Interviewer: A methionine sits amid the site on our target, a DUF3848 domain-containing protein from Bacillota, and a 64-residue minibinder wraps around it.

The target sequence: MKISNYFAKEKMDDAVFVQTYIQRLSKLQESDIVWAKSNLDEDNEAVQSLLMEMVLSFYATDLVDMKDYEDYLTTAPLESMSLKELQARLIHLFHEDRVHPDSLIHNGIGNCELLKILKEMQKRMSH

The starting binder: SREERREKRAEAFSILIYIAEFAHRNPEMTFEEFLDLVYETLMDGGIPADIVRKVLSRLSKFMQ

Folding the sequences together gives this model.
């Protein structure tokens, strides 16, 4: 089966993606959050599987089709961001891990940035 | 070393992100070709075989 048939068959609606990963991130145990803040000497199957599945699911949504967004970084509060700016922030988190390995674990999970971004996105999609 | 293994796990995940993006841009790729690309890229990157096995196991479970 071609990957394109798999992705088309498995395409995830943007709102379903956001809702799904809010639920999964909210169910992480405190020990997983503590681990995400650590030096990561040991592997964590639950967090690693969740992040891998989120990244693969993200690439099956329309959210991935954002243009350059470096100018949306860092200084504005999430509450003031549009849906497009929030999408750009999410893409930046995934791309940042390419440059700074483990940054997605530390920032996305340890500092709850993934959950914060997804919750703000959900608010924009509800209205 | 412990730090080296941590770095290899992080590198493996970063490579997976790149390959997922590549697969998105190449929708004609088969699932088997995707898995082969992940395996080959991780092994060529010097990722320890046990870490590669974990990544492939996670992928297979998710994409079944």
């Amino acid at each position: 089966m071609k990957i394109s048939n798999y992705f088309a068959k498995e395409k995830m609606d943007d709102a379903v993606f956001v809702q799904t990963y809010i639920q999964r991130l909210s169910k992480l145990q405190e020990s997983d959050i503590v681990w995400a803040k650590s030096n990561l000497d040991e592997d964590n199957e639950a967090v690693q599987s969740l992040l891998m599945e989120m990244v693969l699911s993200f690439y099956a949504t329309d959210l991935v089709d954002m243009k350059d967004y470096e100018d949306y970084l860092t200084t504005a509060p999430l509450e003031s961001m549009s849906l497009k700016e929030l999408q750009a922030r999410l893409i930046h988190l995934f791309h940042e891990d390419r440059v700074h390995p483990d940054s997605l674990i530390h920032n996305g999970i340890g500092n709850c940035e993934l959950l914060k971004i997804l919750k703000e996105m959900q608010k924009r999609m509800s209205h | 070393s412990r730090e080296e293994r941590r770095e290899k796990r992080a590198e493996a995940f970063s490579i997976l992100i790149y390959i997922a993006e590549f697969a998105h841009r190449n929708p004609e790729m088969t699932f088997e070709e995707f898995l082969d690309l992940v395996y080959e890229t991780l092994m060529d990157g010097g990722i320890p075989a046990d870490i590669v096995r974990k990544v492939l196991s996670r992928l297979s479970k998710f994409m079944q």

What surrounds that methionine?

Designer: Target M52 belongs to a hydrophobic patch with L51, V55 and L56, flanked by charged residues such as D43, D97 and R98. All structures and outcomes here are computed, not measured. Each variant edits the baseline, the best binder so far.

Interviewer: Take R6D, F13Y, L16Q and K54Q. Binder R6 and K54 pair with target D102 and D43, while F13 and L16 contact target M52. What happens to the complex's predicted strength?

Designer: It drops sharply, and no reliable pose emerges. Losing salt bridges while making hydrophobic contacts more polar probably costs too much.

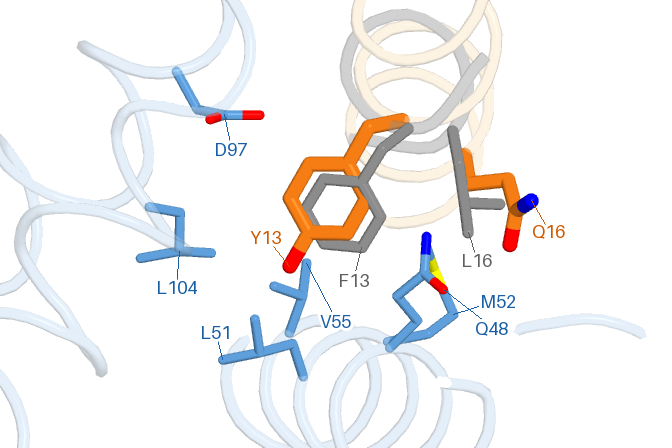
F13Y and L16Q near target L51 and M52, with old side chains gray, new ones orange and target residues blue. Here and below, any dashes link polar atoms that lie close in one sampled model; the text follows the consensus of the predictions, so the two can differ.

Interviewer: S14 hydrogen-bonds to target D97, and V55 grazes target M52. Is the S14W, V55A variant a weaker or stronger partner?

Designer: Weaker, the predictions suggest. W14 lies against target R98, and A55 loses contact. Tryptophan's bulk seems a poor replacement for serine's hydrogen bonds.

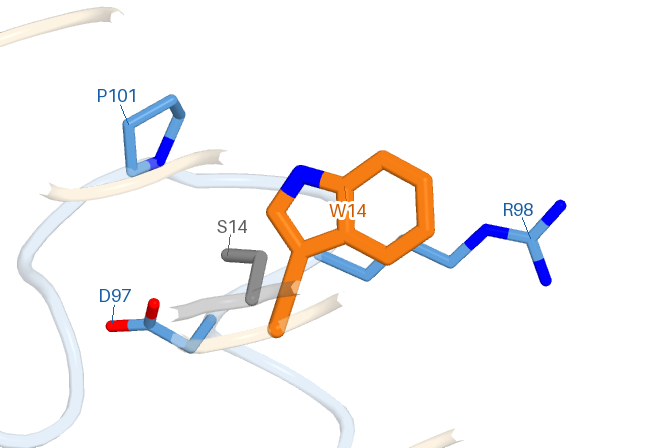
S14W near target D97 and R98.

Interviewer: Do S14T and M29N help or hurt? M29, in a loop, rests on target I3, their backbones hydrogen-bonded.

Designer: They hurt predicted binding badly. The binder shifts, T14 trades target D97 for R98, and N29 disengages. Neighboring backbone bonds to the target's N-terminus also go, so either region could be responsible.

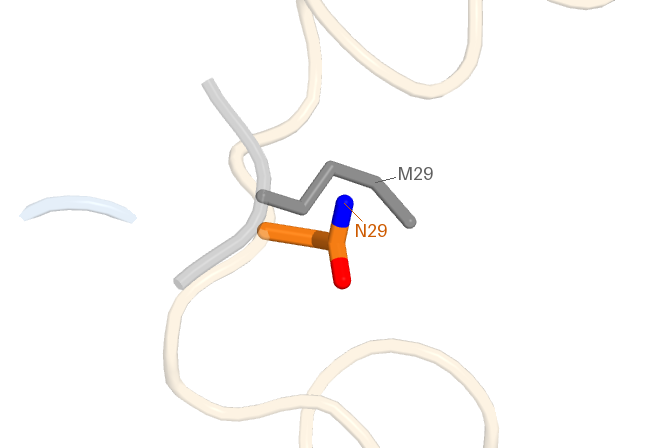
M29N, with the old binder laid onto the new pose.

Interviewer: Next come E28D, M29Q, F34Y and L59V. E28 skims target K2 and S4, M29 and F34 contact target I3, and L59 meets target M52. Is affinity enhanced?

Designer: No, it is predicted to diminish. Y34 keeps target I3, but D28, Q29 and V59 make only glancing contacts. The pose moves, again losing backbone bonds that may anchor this loop.

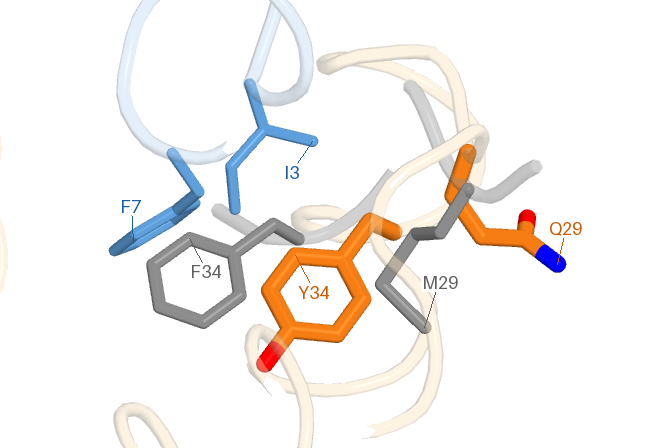
M29Q and F34Y near target I3 and F7, with the old binder laid onto the new pose.

Interviewer: What do R2K, R9N, F13T and F62I do to the complex? Both arginines, in the first helix, bond to the target loop around D41. F13 covers target L51, M52 and L104, and F62 meets target E53 and L56.

Designer: They weaken it greatly in the model. I62 stays engaged, but K2 forms no salt bridge, and N9 and T13 hardly reach the target. Shorter side chains probably leave gaps.

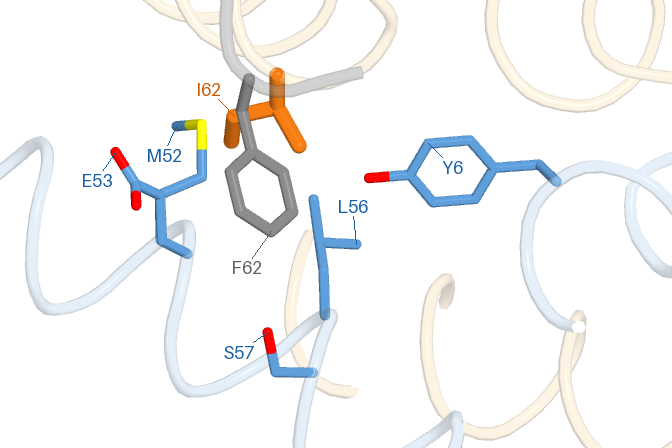
F62I near target M52, E53 and L56.

Interviewer: E21 rests on target Y59 and pairs with target R98. Do E21D and F62K make a weaker or stronger partner?

Designer: Weaker, by prediction. The shorter D21 loses target R98. K62 gains a salt bridge to target E10 but leaves L56, apparently too little compensation.

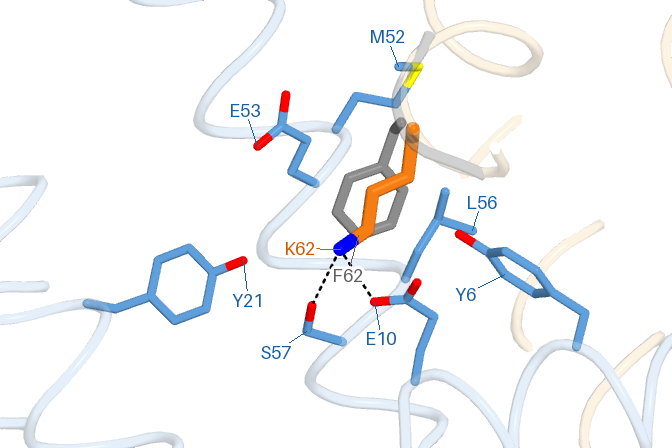
F62K near target E10, E53 and L56.

Interviewer: Do F13Y, A20D, E32K and R58L help or hurt? A20 contacts target Y59, E32 brushes target M1, and R58 pairs with target D43 and E45.

Designer: They hurt modelled binding severely. The binder shifts, Y13 loses target L104, and K32 makes no lasting contact. D20 finds target K67, but leucine cannot reproduce R58's salt bridges, a plausible cost.

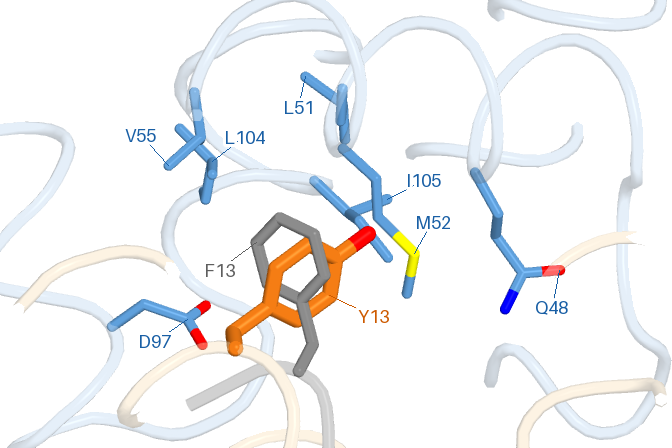
F13Y near target L51, M52 and L104.

Interviewer: Y18 lies against target R98. Does combining F13V, Y18W, E28D and R58I enhance affinity?

Designer: No, expected affinity falls steeply. V13 leaves the hydrophobic patch and W18 disengages. I58 contacts target M52 and L56 without engaging the acids. Those losses likely outweigh D28's new salt bridge to target K2.

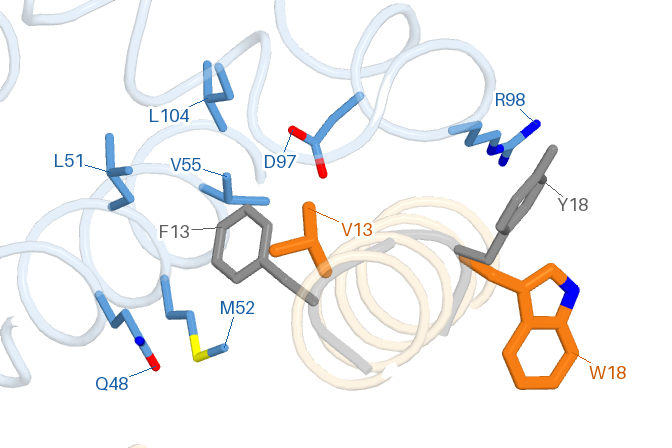
F13V and Y18W near target L51, M52 and R98.

Interviewer: P27's backbone bonds to target S4. What do F13H, S14K, E21M and P27H do to the complex?

Designer: They weaken it drastically in the prediction, leaving no dependable pose. Perhaps disturbing the hydrophobic patch and the bonds to target D97 and R98 together is too much.

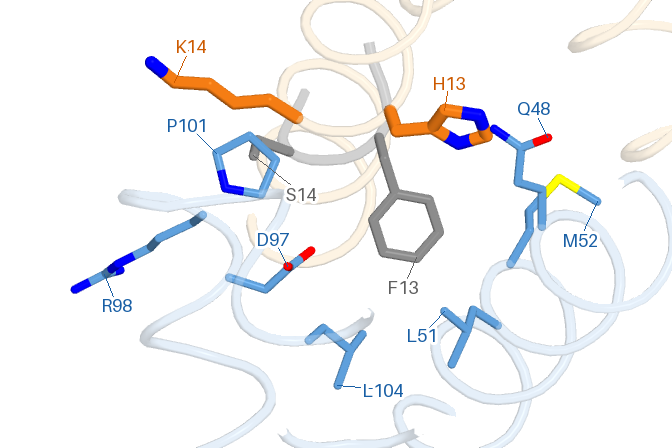
F13H and S14K near target M52, D97 and R98.

Interviewer: F13M and A20Y change the first helix where it meets target M52 and Y59. Is this partner weaker or stronger?

Designer: Stronger, the model indicates, and it becomes the baseline. M13 keeps target L51 and M52. Y20 adds target F7 and L56 and hydrogen-bonds to E10. A flexible hydrophobic chain and a broader ring may fit well, though neither edit is isolated.

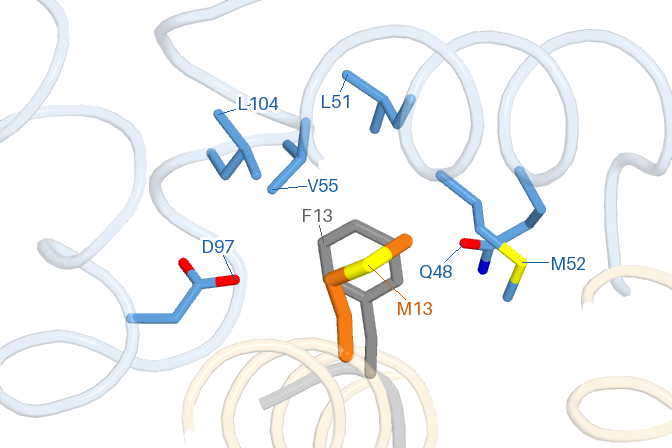
F13M near target L51, M52 and L104.

Interviewer: On this baseline, A23 contacts target F7, and M63 contacts target I3 and Y6. Do A23G and M63L help or hurt?

Designer: They hurt predicted binding considerably. G23 only grazes the target, L63 keeps just target Y6, and Y20 loses its hydrogen bond. Packing against the target's first helix may loosen.

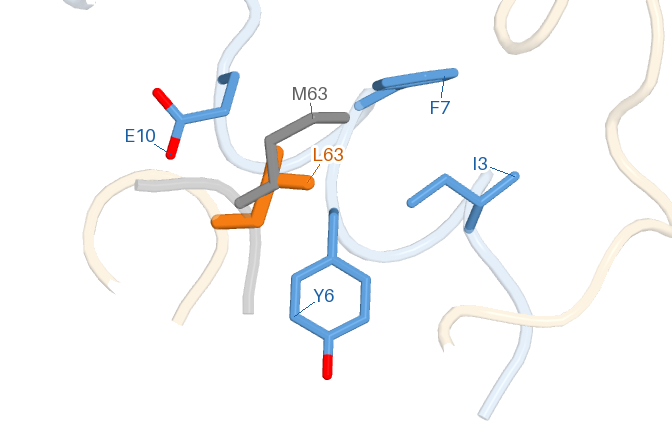
M63L near target I3, Y6 and F7.

Interviewer: Now Y20A, A23G, F31P and V55Q. Y20 spans target F7, L56 and Y59, F31 engages target M1 and Y6, and V55 skims target M52. Is affinity enhanced?

Designer: Yes, predicted affinity rises, making this the baseline. The pose shifts: A20's backbone bonds to target Y6, P31 and F34 meet target F7, and E21 regains target R98. G23 and Q55 make little contact. Small residues may allow this new seating, so the value of A23G and Y20 seems to depend on their neighbors.

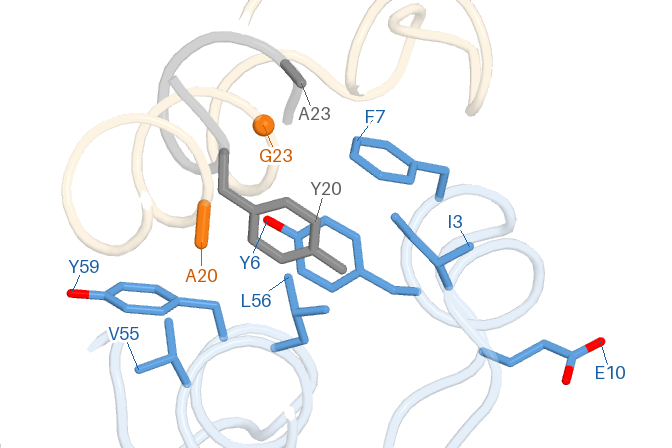
Y20A and A23G near target Y6, F7 and Y59.

Interviewer: What do S14P, K54E, R58A and Q64E do to the complex? S14 and R58 retain their bonds, K54 now just brushes target D43, and Q64 is free.

Designer: They weaken it greatly, as computed. The binder moves, P14 loses target D97, A58 loses the salt bridges, and E54 approaches target E45. Repulsion and proline's helix strain probably outweigh E64's backbone bond to target M1.

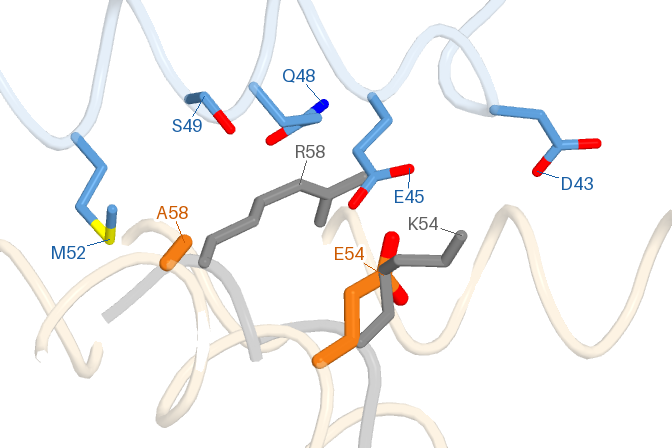
R58A and K54E near target D43 and E45.

Interviewer: Consider R9K, A10K, L16M and H24V. R9 bonds to target D41 and D43, A10 meets target P101 and D102, L16 meets M52, and H24 hydrogen-bonds to target Y6, Y59 and D65. Weaker or stronger?

Designer: Much weaker, by prediction. In a shifted pose, K10 and M16 keep their partners, but K9 retains only target D43, and V24 merely rests on target Y59. Lost hydrogen bonds are the likely cost.

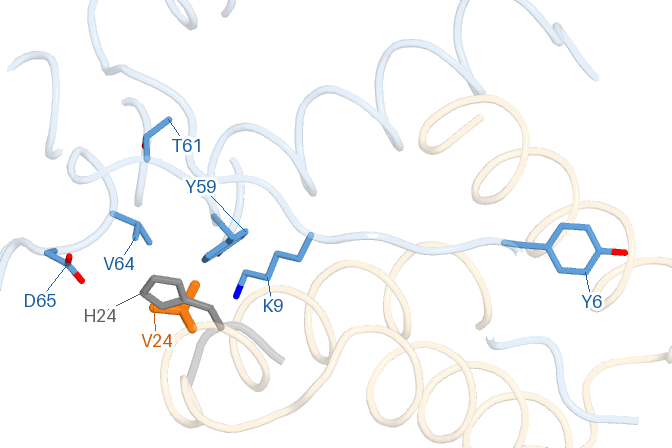
H24V near target Y6, Y59 and D65.

Interviewer: L16 contacts target M52, while K61 has no steady partner. Do L16A and K61R help or hurt?

Designer: They hurt modelled binding badly. A16 still reaches target M52, R61 stays free, and E21 loses target R98. Alanine may support the interface poorly, though the contacts leave the size of the drop unexplained.

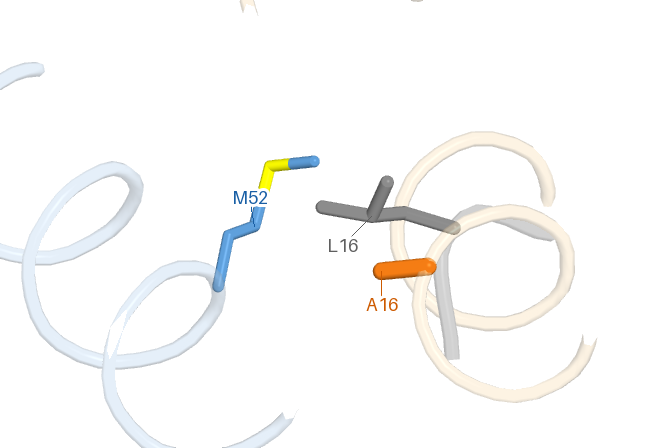
L16A near target M52.

Interviewer: Do R2K, A20W, E21Y and F34Y enhance affinity? R2 now pairs with target E42, A20 and E21 meet target Y59, and F34 contacts target F7 and L56.

Designer: No, predicted affinity is far lower. W20 and Y21 find new contacts, but the binder shifts, K2 disengages, Y34 loses target L56, and the R98 salt bridge goes. The added bulk may displace the first helix.

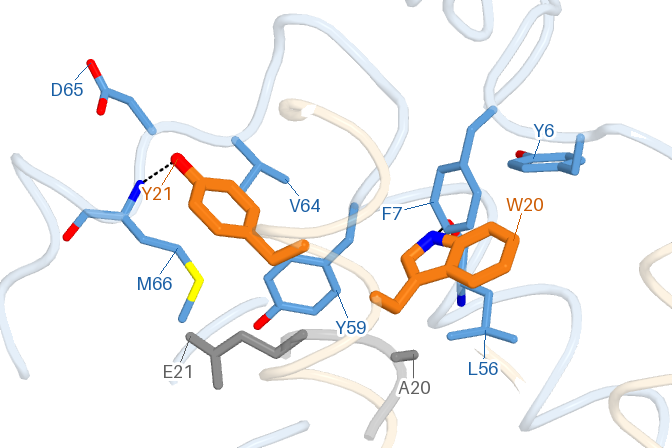
A20W and E21Y near target F7, L56 and Y59.

Interviewer: What does pairing L16A with M63L do to the complex? M63 now only grazes target I3.

Designer: It weakens it sharply in the model, although L63 gains target Y6 and F7. A16 keeps target M52, and E21 again loses target R98. The repetition casts suspicion on L16A, but M63L also appears in an earlier loss.

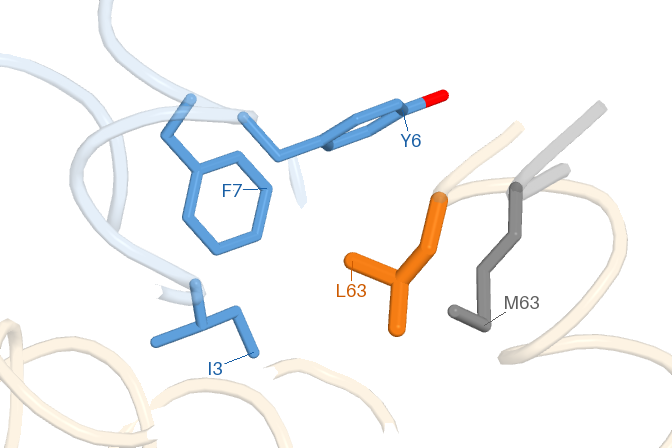
M63L near target I3, Y6 and F7, with the old binder laid onto the new pose.

Interviewer: I17 lies against target V55 and D97. Do I17E and E21K make a weaker or stronger partner?

Designer: Far weaker, the predictions say, with no trustworthy pose. Glutamate would face target D97 and lysine target R98, so like charges probably repel.

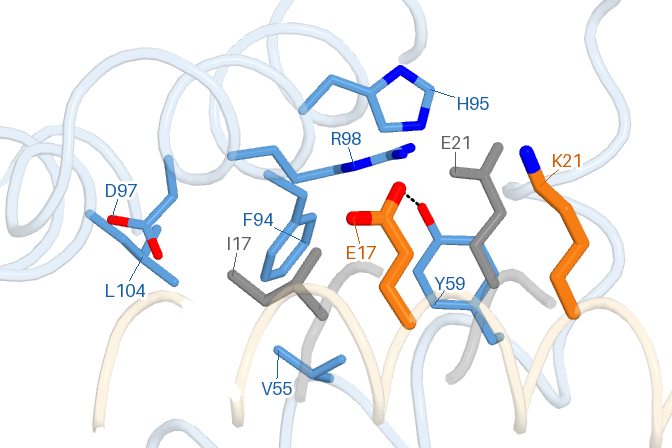
I17E and E21K near target V55, D97 and R98.

Interviewer: Which design comes out best?

Designer: The baseline carrying F13M, A23G, F31P and V55Q, with alanine restored at position 20. It is predicted to bind far better than the start, with a confidently modelled interface.

Its sequence: SREERREKRAEAMSILIYIAEFGHRNPEMTPEEFLDLVYETLMDGGIPADIVRKQLSRLSKFMQ

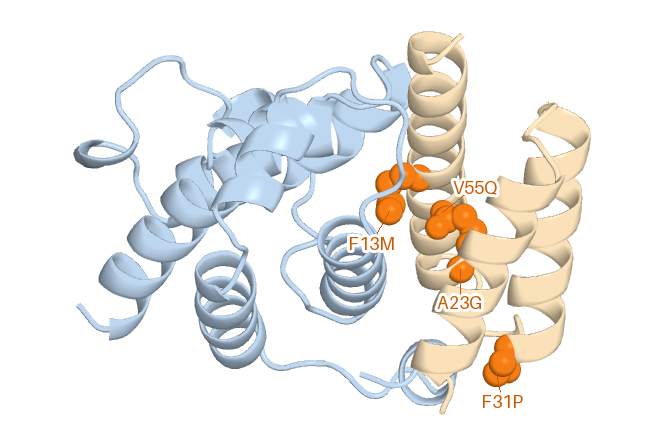
The final complex, with the target pale blue, the binder pale orange and side chains differing from the start as orange spheres.

Interviewer: What does this target want from a binder?

Designer: The predictions favor a hydrophobic center: binder M13, L16, I17, L59 and F62 against target L51, M52, V55 and L56, with P31 and F34 on target F7. Around it, they favor arginines at binder positions 2, 6, 9 and 58 facing the target's acids, E21 reaching target R98, and hydrogen bonds from S14 and H24. Small residues at 20 and 23 suit the final pose.

They disfavor shrinking L16, putting polar residues in the center, removing R58's charge and bringing like charges together. Because the edits come in groups, each preference remains an inference.